User: The surface this nanobody covers is mostly helical, with exposed aromatic and aliphatic side chains among acidic ones and loops at its edges. The target is an MmcQ/YjbR family DNA-binding protein from Maricaulaceae.

Target sequence: MSVLNGWPELRAFALALDLPKVEDSVSWGNPGLKAHGKLWTWWAPQEYADAPVFKVAAEEREFLLEAAPDAFFITDHHRPYGLILMRPEAFDPDWARSNLFRVWRQQAPRRFLKDWDEQNADRLKEFGYDNTP

Starting nanobody: EVQLVESGGGTVQPGGSLRLSCEVSGTILFIYAMGWDRQAPGKQRELVATISFLGNTKYADSVKGRFAISRDKDKNTVYLEMNNLKPEDTAVYYCDVVYTDSVSGGYRRSWGQGTQVTVSS

Structure prediction before any mutation:
């Protein structure tokens, strides 16, 4: 468990994953990163939460909010979307790394992933994807 | 693809203690939580205890103060210490895990085959 001191630290964390097709973004004045041209992770401004935002499936979000309310929360602004926020003072790098890699893959074109997986088997194992037949 | 192996069940007298354990292995990307459900004859399966990846625990009201759940992250093993056992605790106890599957990346929940706990005078 760690503490994030704002967007620059979230950005540094995400970029350290060393994944292609990641670029800086500013949406509605909020700093963030895109993966494969789609919003990936960003920092919600003080008027909502002053916290990192991640994409997540609905069942996963409801579980995290119930099971780990000290680390995860949601605002009315973010609830209509597949999003969750993490409290900066209770940042979990293992979860964040797993989530960011999974979302990066979900946002990628299928052909890109096929080619990337063939060339990056070591990286797949590093992230826990060891599924070759 | 995911295997959950329970052990530690058995027969004890009222007031006795048991320690259940469950080791989880297989195609797991990230474990969100581990826990225990139980099912008594003729009843629906109910949650007994759960522990999240951050160490947060939850218990059924009927077992609070008597049962303690814990986890060994290095071994992907969850334990249930059961103290002051009562006849109404008699049930098959199932280990469960909430995880992301390393094959699909999908959010999953899986249960073990169960271990019998019998509390009889």
């Amino acid at each position: 468990m760690s503490v994030l001191n704002g967007w620059p630290e979230l950005r540094a964390f995400a970029l350290a994953l060393d994944l292609p097709k990641v670029e800086d973004s500013v949406s509605w004045g909020n700093p963030g990163l895109k993966a494969h041209g789609k919003l990936w992770t960003w920092w919600a401004p003080q008027e909502y939460a002053d916290a990192p935002v991640f994409k997540v499936a609905a069942e996963e979000r409801e579980f995290l909010l119930e099971a780990a309310p000290d680390a995860f929360f949601i605002t009315d602004h973010h609830r209509p979307y597949g999003l969750i926020l993490m409290r900066p003072e209770a940042f979990d790098p293992d979860w964040a790394r797993s989530n960011l890699f999974r979302v990066w893959r979900q946002q990628a074109p299928r052909r890109f992933l096929k080619d990337w997986d063939e060339q990056n088997a070591d990286r797949l194992k590093e992230f826990g994807y060891d599924n070759t037949p | 693809e995911v295997q959950l192996v329970e052990s530690g069940g058995g027969t004890v007298q009222p007031g006795g203690s048991l320690r259940l354990s469950c080791e989880v292995s297989g195609t797991i990307l990230f474990i969100y939580a581990m826990g225990w459900d139980r099912q008594a004859p003729g009843k629906q399966r109910e949650l007994v205890a759960t522990i999240s990846f951050l160490g947060n625990t939850k218990y059924a009201d009927s077992v609070k103060g008597r049962f303690a759940i814990s986890r060994d992250k290095d071994k992907n093993t969850v334990y249930l210490e059961m103290n002051n056992l009562k006849p109404e605790d008699t049930a098959v106890y199932y280990c469960d895990v909430v995880y992301t599957d390393s094959v699909s990346g999908g959010y999953r929940r899986s249960w073990g085959q169960g271990t019998q706990v019998t509390v009889s005078s």

How do they meet?

Model: All the structures and binding outcomes here are computed rather than measured. Numbering runs sequentially along each chain, without an antibody scheme. The binder's CDR1 loop lies against target Trp95 and reaches Tyr129, CDR2 covers the area around target Ala67 and Asp92, and CDR3 meets target Glu59, Glu60 and Phe63.

User: Binder Val103, in CDR3, grazes target Asn131. Does V103I make the binder stick better?

Model: No, it is predicted to make binding worse. The complex cannot be placed reliably, so why an extra methyl group should matter is unclear.

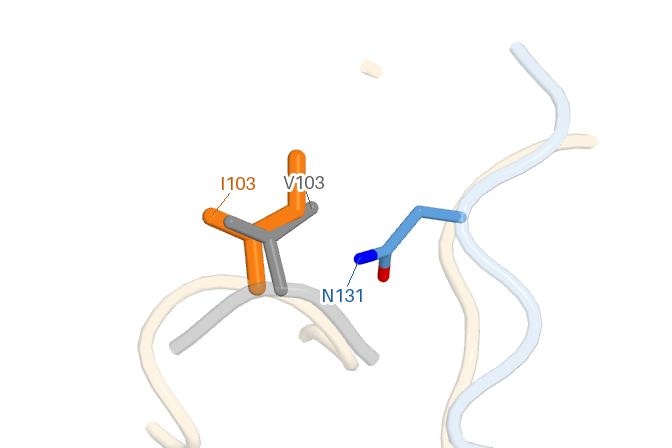
Close-up of V103I near target Asn131, with the old side chain gray, the new one orange and the target's residues blue. Only one of the repeated predictions is pictured each time, with dashes for its possible hydrogen bonds; only those that persist from model to model count as bonds in the text.

User: In CDR1, Tyr32 hydrogen-bonds to target Glu60 and Trp95 and also rests against Phe63 and Leu64. Does Y32D bind more tightly than its parent, the starting design?

Model: No, predicted binding is weaker, and the new contacts are uncertain. Aspartate probably gives up the ring's packing while bringing a negative charge near target Glu60.

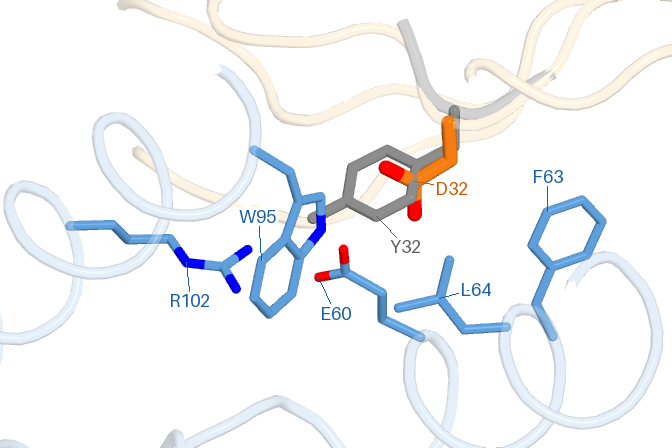
Y32D among target Glu60, Phe63, Leu64 and Trp95.

User: Ser52, in CDR2, only brushes target Ala67. Is binding lost with S52L?

Model: No, a gain is predicted. Leucine settles against target Ala67, although binder Asn56 loses its hydrogen bond to that residue's backbone. The added nonpolar contact likely outweighs the loss. This design becomes the parent.

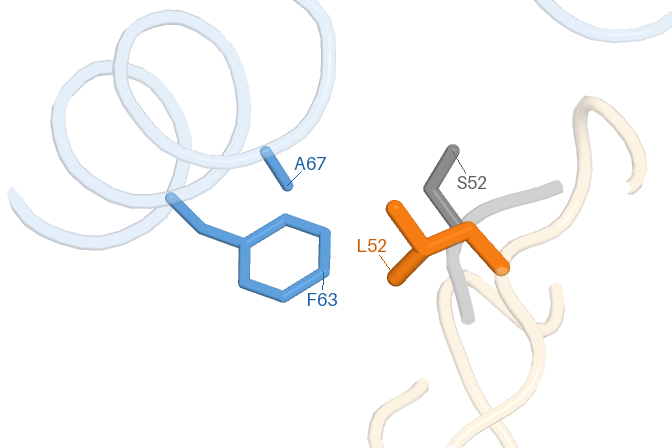
S52L beside target Phe63 and Ala67.

User: Phe30, in CDR1, lies against target Asp94, Trp95 and Ser98. Is binding enhanced by F30N?

Model: No, it is greatly diminished in the prediction, with no dependable bound arrangement. A small polar amide probably cannot replace the broad face that phenylalanine offers target Trp95.

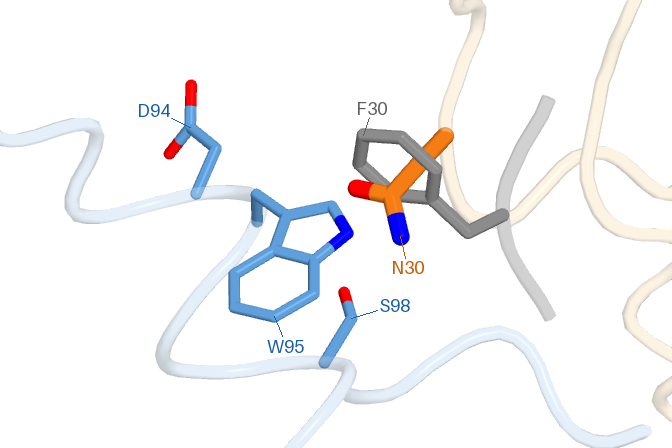
F30N with target Asp94, Trp95 and Ser98.

User: Evaluate F30I, which replaces that same ring: better binder, worse binder, or equivalent?

Model: A far worse binder than the parent, as computed. Its contacts are unresolved, but the result suggests that hydrophobicity alone is insufficient here. Both replacements lack phenylalanine's size and flat aromatic shape.

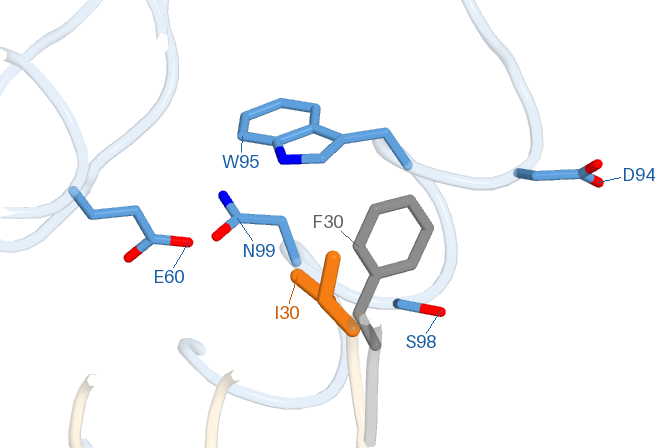
F30I near target Asp94, Trp95, Ser98 and Asn99.

User: Gly26, in CDR1, makes glancing contact with target Asn131. Does G26P help the binder stick?

Model: No, predicted binding is much worse, and the binder's placement is uncertain. Proline restricts the backbone and may forbid a loop shape that glycine allows.

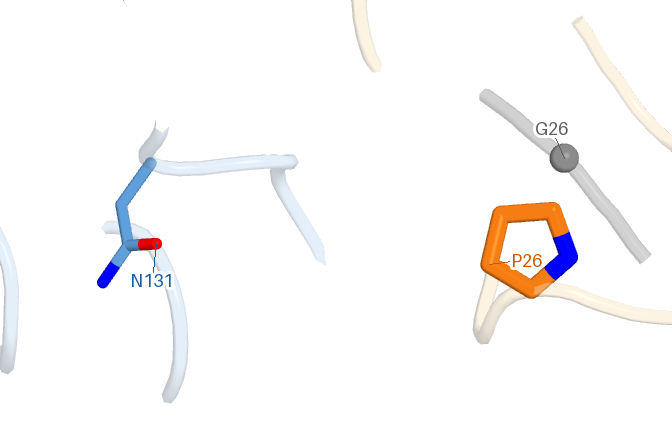
G26P beside target Asn131.

User: Back at binder Tyr32, with its hydrogen bonds and its ring against target Phe63 and Leu64, does Y32R bind more tightly than the parent?

Model: No, binding is expected to be far weaker, and no trustworthy pose emerges. Arginine could in principle pair with target Glu60, yet both charges have now fared poorly here. The site likely depends on a neutral ring that can both pack and hydrogen-bond.

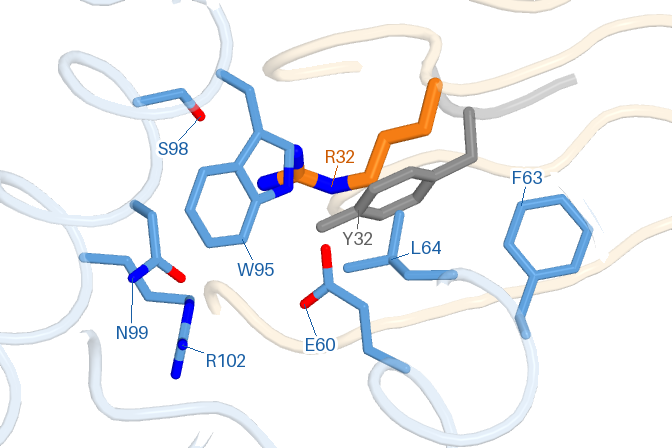
Y32R among target Glu60, Phe63, Leu64, Trp95 and Arg102.

User: In the current parent, binder Val103 has no consistent target contact. Is binding lost with V103Y?

Model: Yes, modelled binding declines. Tyrosine finds no lasting partner either, though binder Leu29 picks up target Phe127. These contacts do not explain the decline.

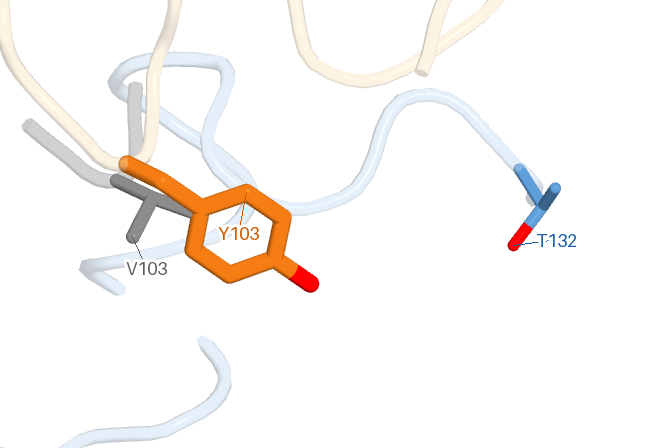
V103Y near target Thr132.

User: Is binding enhanced by G26S, at the binder glycine that skims target Asn131?

Model: No, it is predicted to diminish, and the contacts cannot be assigned with confidence. Since even serine is unfavorable, this loop may need backbone angles that come easily only to glycine.

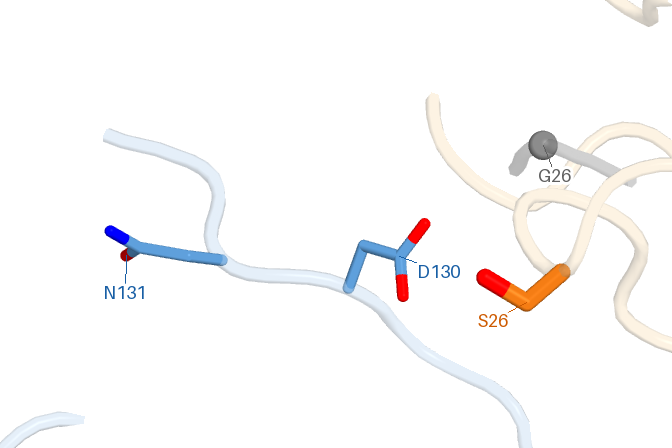
G26S with target Asp130 and Asn131.

User: Leu54, in CDR2, leans on target Asp92. Is L54Y a better binder, a worse one, or equivalent?

Model: A worse binder, by prediction. The larger ring may be hard to accommodate beside the target's loops, but without a reliable pose that is tentative.

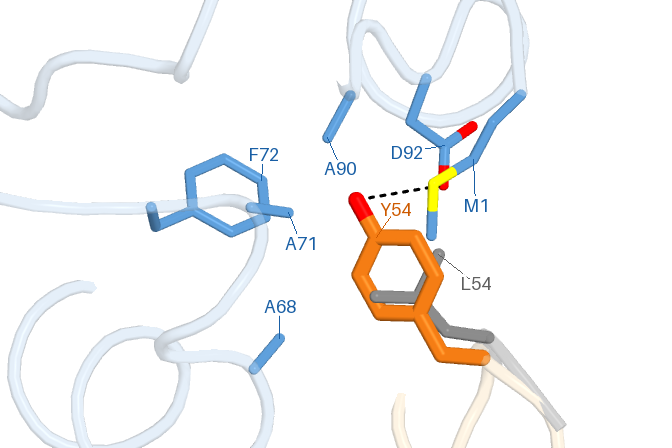
L54Y among target Ala68, Ala71, Phe72 and Asp92.

User: Gly106, in CDR3, has no regular contact with the target. Does G106R make the binder stick better?

Model: Yes, it improves predicted binding. Arginine makes no persistent contact itself, but binder Leu29 now meets target Ser98, and binder Thr100 hydrogen-bonds to target Glu60. The effect may be indirect, through the shape of CDR3. G106R joins S52L in the parent.

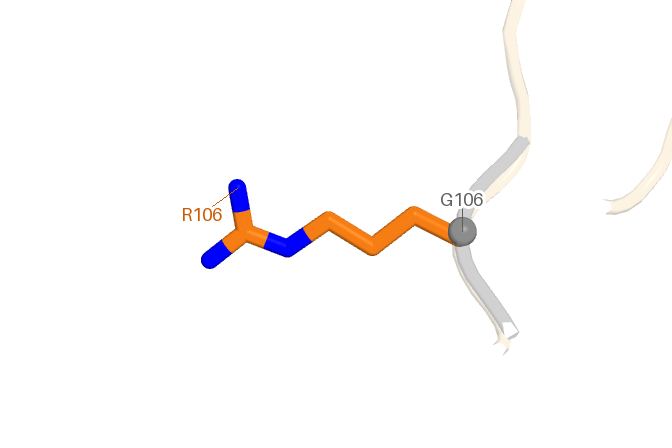
G106R, with no target residue close enough to be drawn.

User: Binder Leu54 now only skirts target Met1, Ala68, Ala71 and Asp92. Does L54I bind more tightly than the parent?

Model: No, computed binding is weaker. Isoleucine rests on target Ala68, but the contacts that came with G106R disappear, as does the hydrogen bond from binder Tyr32 to target Trp95. Leucine's shape may seat this loop better than either an earlier branch or a bulky ring.

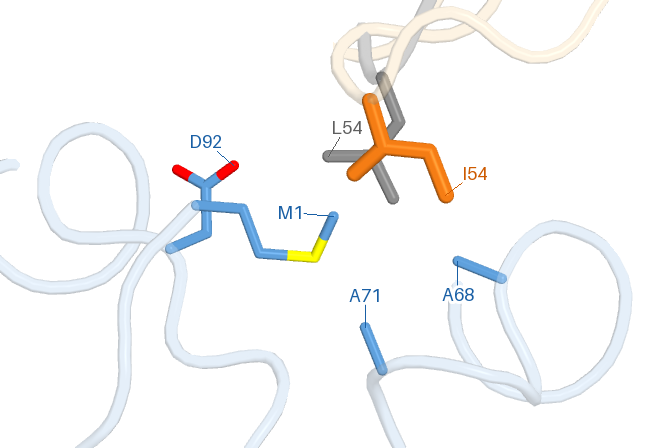
L54I with target Met1, Ala68, Ala71 and Asp92.

User: Tyr107, in CDR3, lies across target Glu59, Glu60 and Phe63. Is binding lost with Y107F?

Model: No, a large gain is predicted. Phenylalanine keeps the same partners, while binder Phe53 gains contact with target Asp92 and Trp95, and binder Leu29 with target Gly128. The hydroxyl may have been costly to bury, or its removal may let the binder settle differently. The contacts lost with L54I are lost here too, so they appear dispensable. Y107F is carried forward.

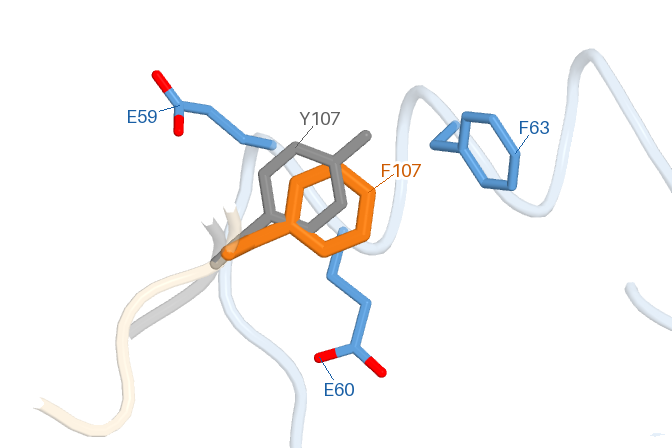
Y107F against target Glu59, Glu60 and Phe63.

User: Leu29, in CDR1, now touches target Arg102, Gly128 and Tyr129. Is binding enhanced by L29A?

Model: Yes, enhanced, according to the prediction. Alanine retains only target Tyr129, so added contact is not the explanation. A smaller side chain may relieve crowding against that target loop. L29A enters the parent.

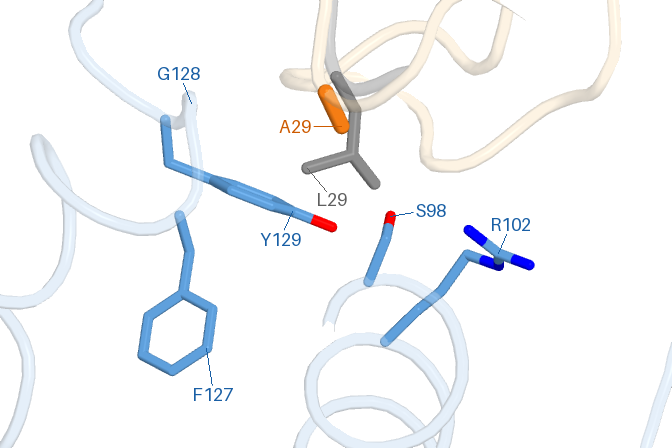
L29A near target Arg102, Gly128 and Tyr129.

User: Binder Leu52 now sits against target Phe63 and Ala67. Evaluate L52P: better, worse, or equivalent?

Model: Worse, as modelled. Proline does not hold contact with the target, and binder Phe53 comes away from target Leu64, Phe72 and Asp92. Binder Leu54 gains target Phe72 and Trp95, and binder Lys58 forms a salt bridge with target Glu66, apparently without compensating. Proline probably reshapes CDR2 and, like serine, lacks leucine's nonpolar reach.

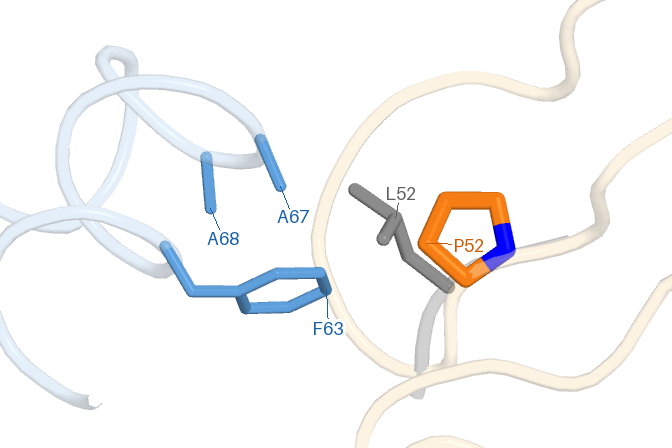
L52P beside target Phe63, Ala67 and Ala68.

User: Gly105, in CDR3, lightly brushes target Arg102 and Gln106. Does G105K make the binder stick better?

Model: No, it is expected to worsen binding. Lysine finds no stable partner, and binder Thr100 loses its contact with target Arg102. Repulsion from that arginine or reduced loop flexibility could be responsible.

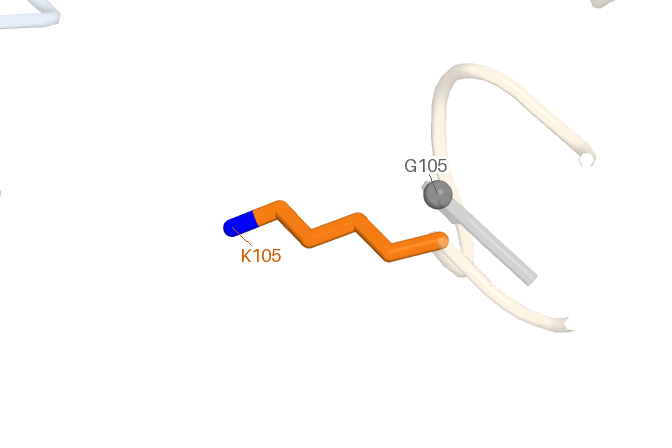
G105K, with no target residue near enough to appear.

User: Which design comes out best overall?

Model: L29A/S52L/G106R/Y107F, which has a confidently modelled interface and is predicted to bind far better than the start.

Its sequence: EVQLVESGGGTVQPGGSLRLSCEVSGTIAFIYAMGWDRQAPGKQRELVATILFLGNTKYADSVKGRFAISRDKDKNTVYLEMNNLKPEDTAVYYCDVVYTDSVSGRFRRSWGQGTQVTVSS

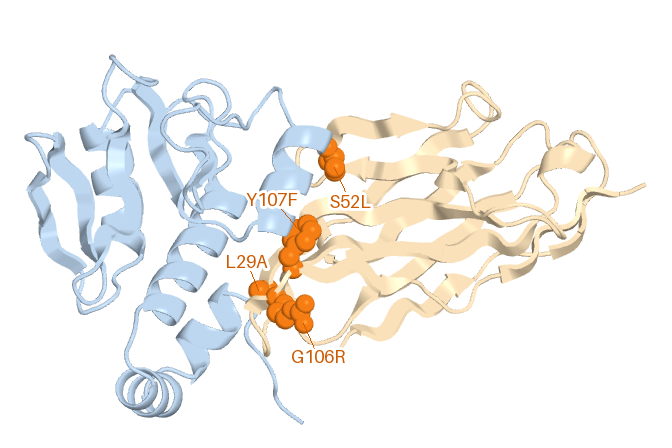
The whole final complex, with the target pale blue, the binder pale orange and the side chains that differ from the start as orange spheres.

User: What does this target want from a binder?

Model: The predictions favor an aromatic core. Binder Phe30 covers target Asp94, Trp95 and Ser98, while binder Tyr32 lies on target Phe63 and Leu64 and hydrogen-bonds to Glu60. Binder Phe107 suits target Glu59, Glu60 and Phe63 much better than tyrosine does. Binder Phe53 spans target Leu64, Phe72, Asp92 and Trp95, and framework Lys73 forms a salt bridge with target Asp94, though no edit tests either.

Around that core, they favor leucine at binder positions 52 and 54, a small alanine at 29, and arginine at 106, whose benefit seems indirect. They argue against replacing the rings at binder positions 30 and 32 with nonaromatic side chains, enlarging Val103, putting proline at 52, or giving up glycine at 26 or 105. Even binder residues with little target contact can shift predicted binding, perhaps by shaping the loops that present the rings.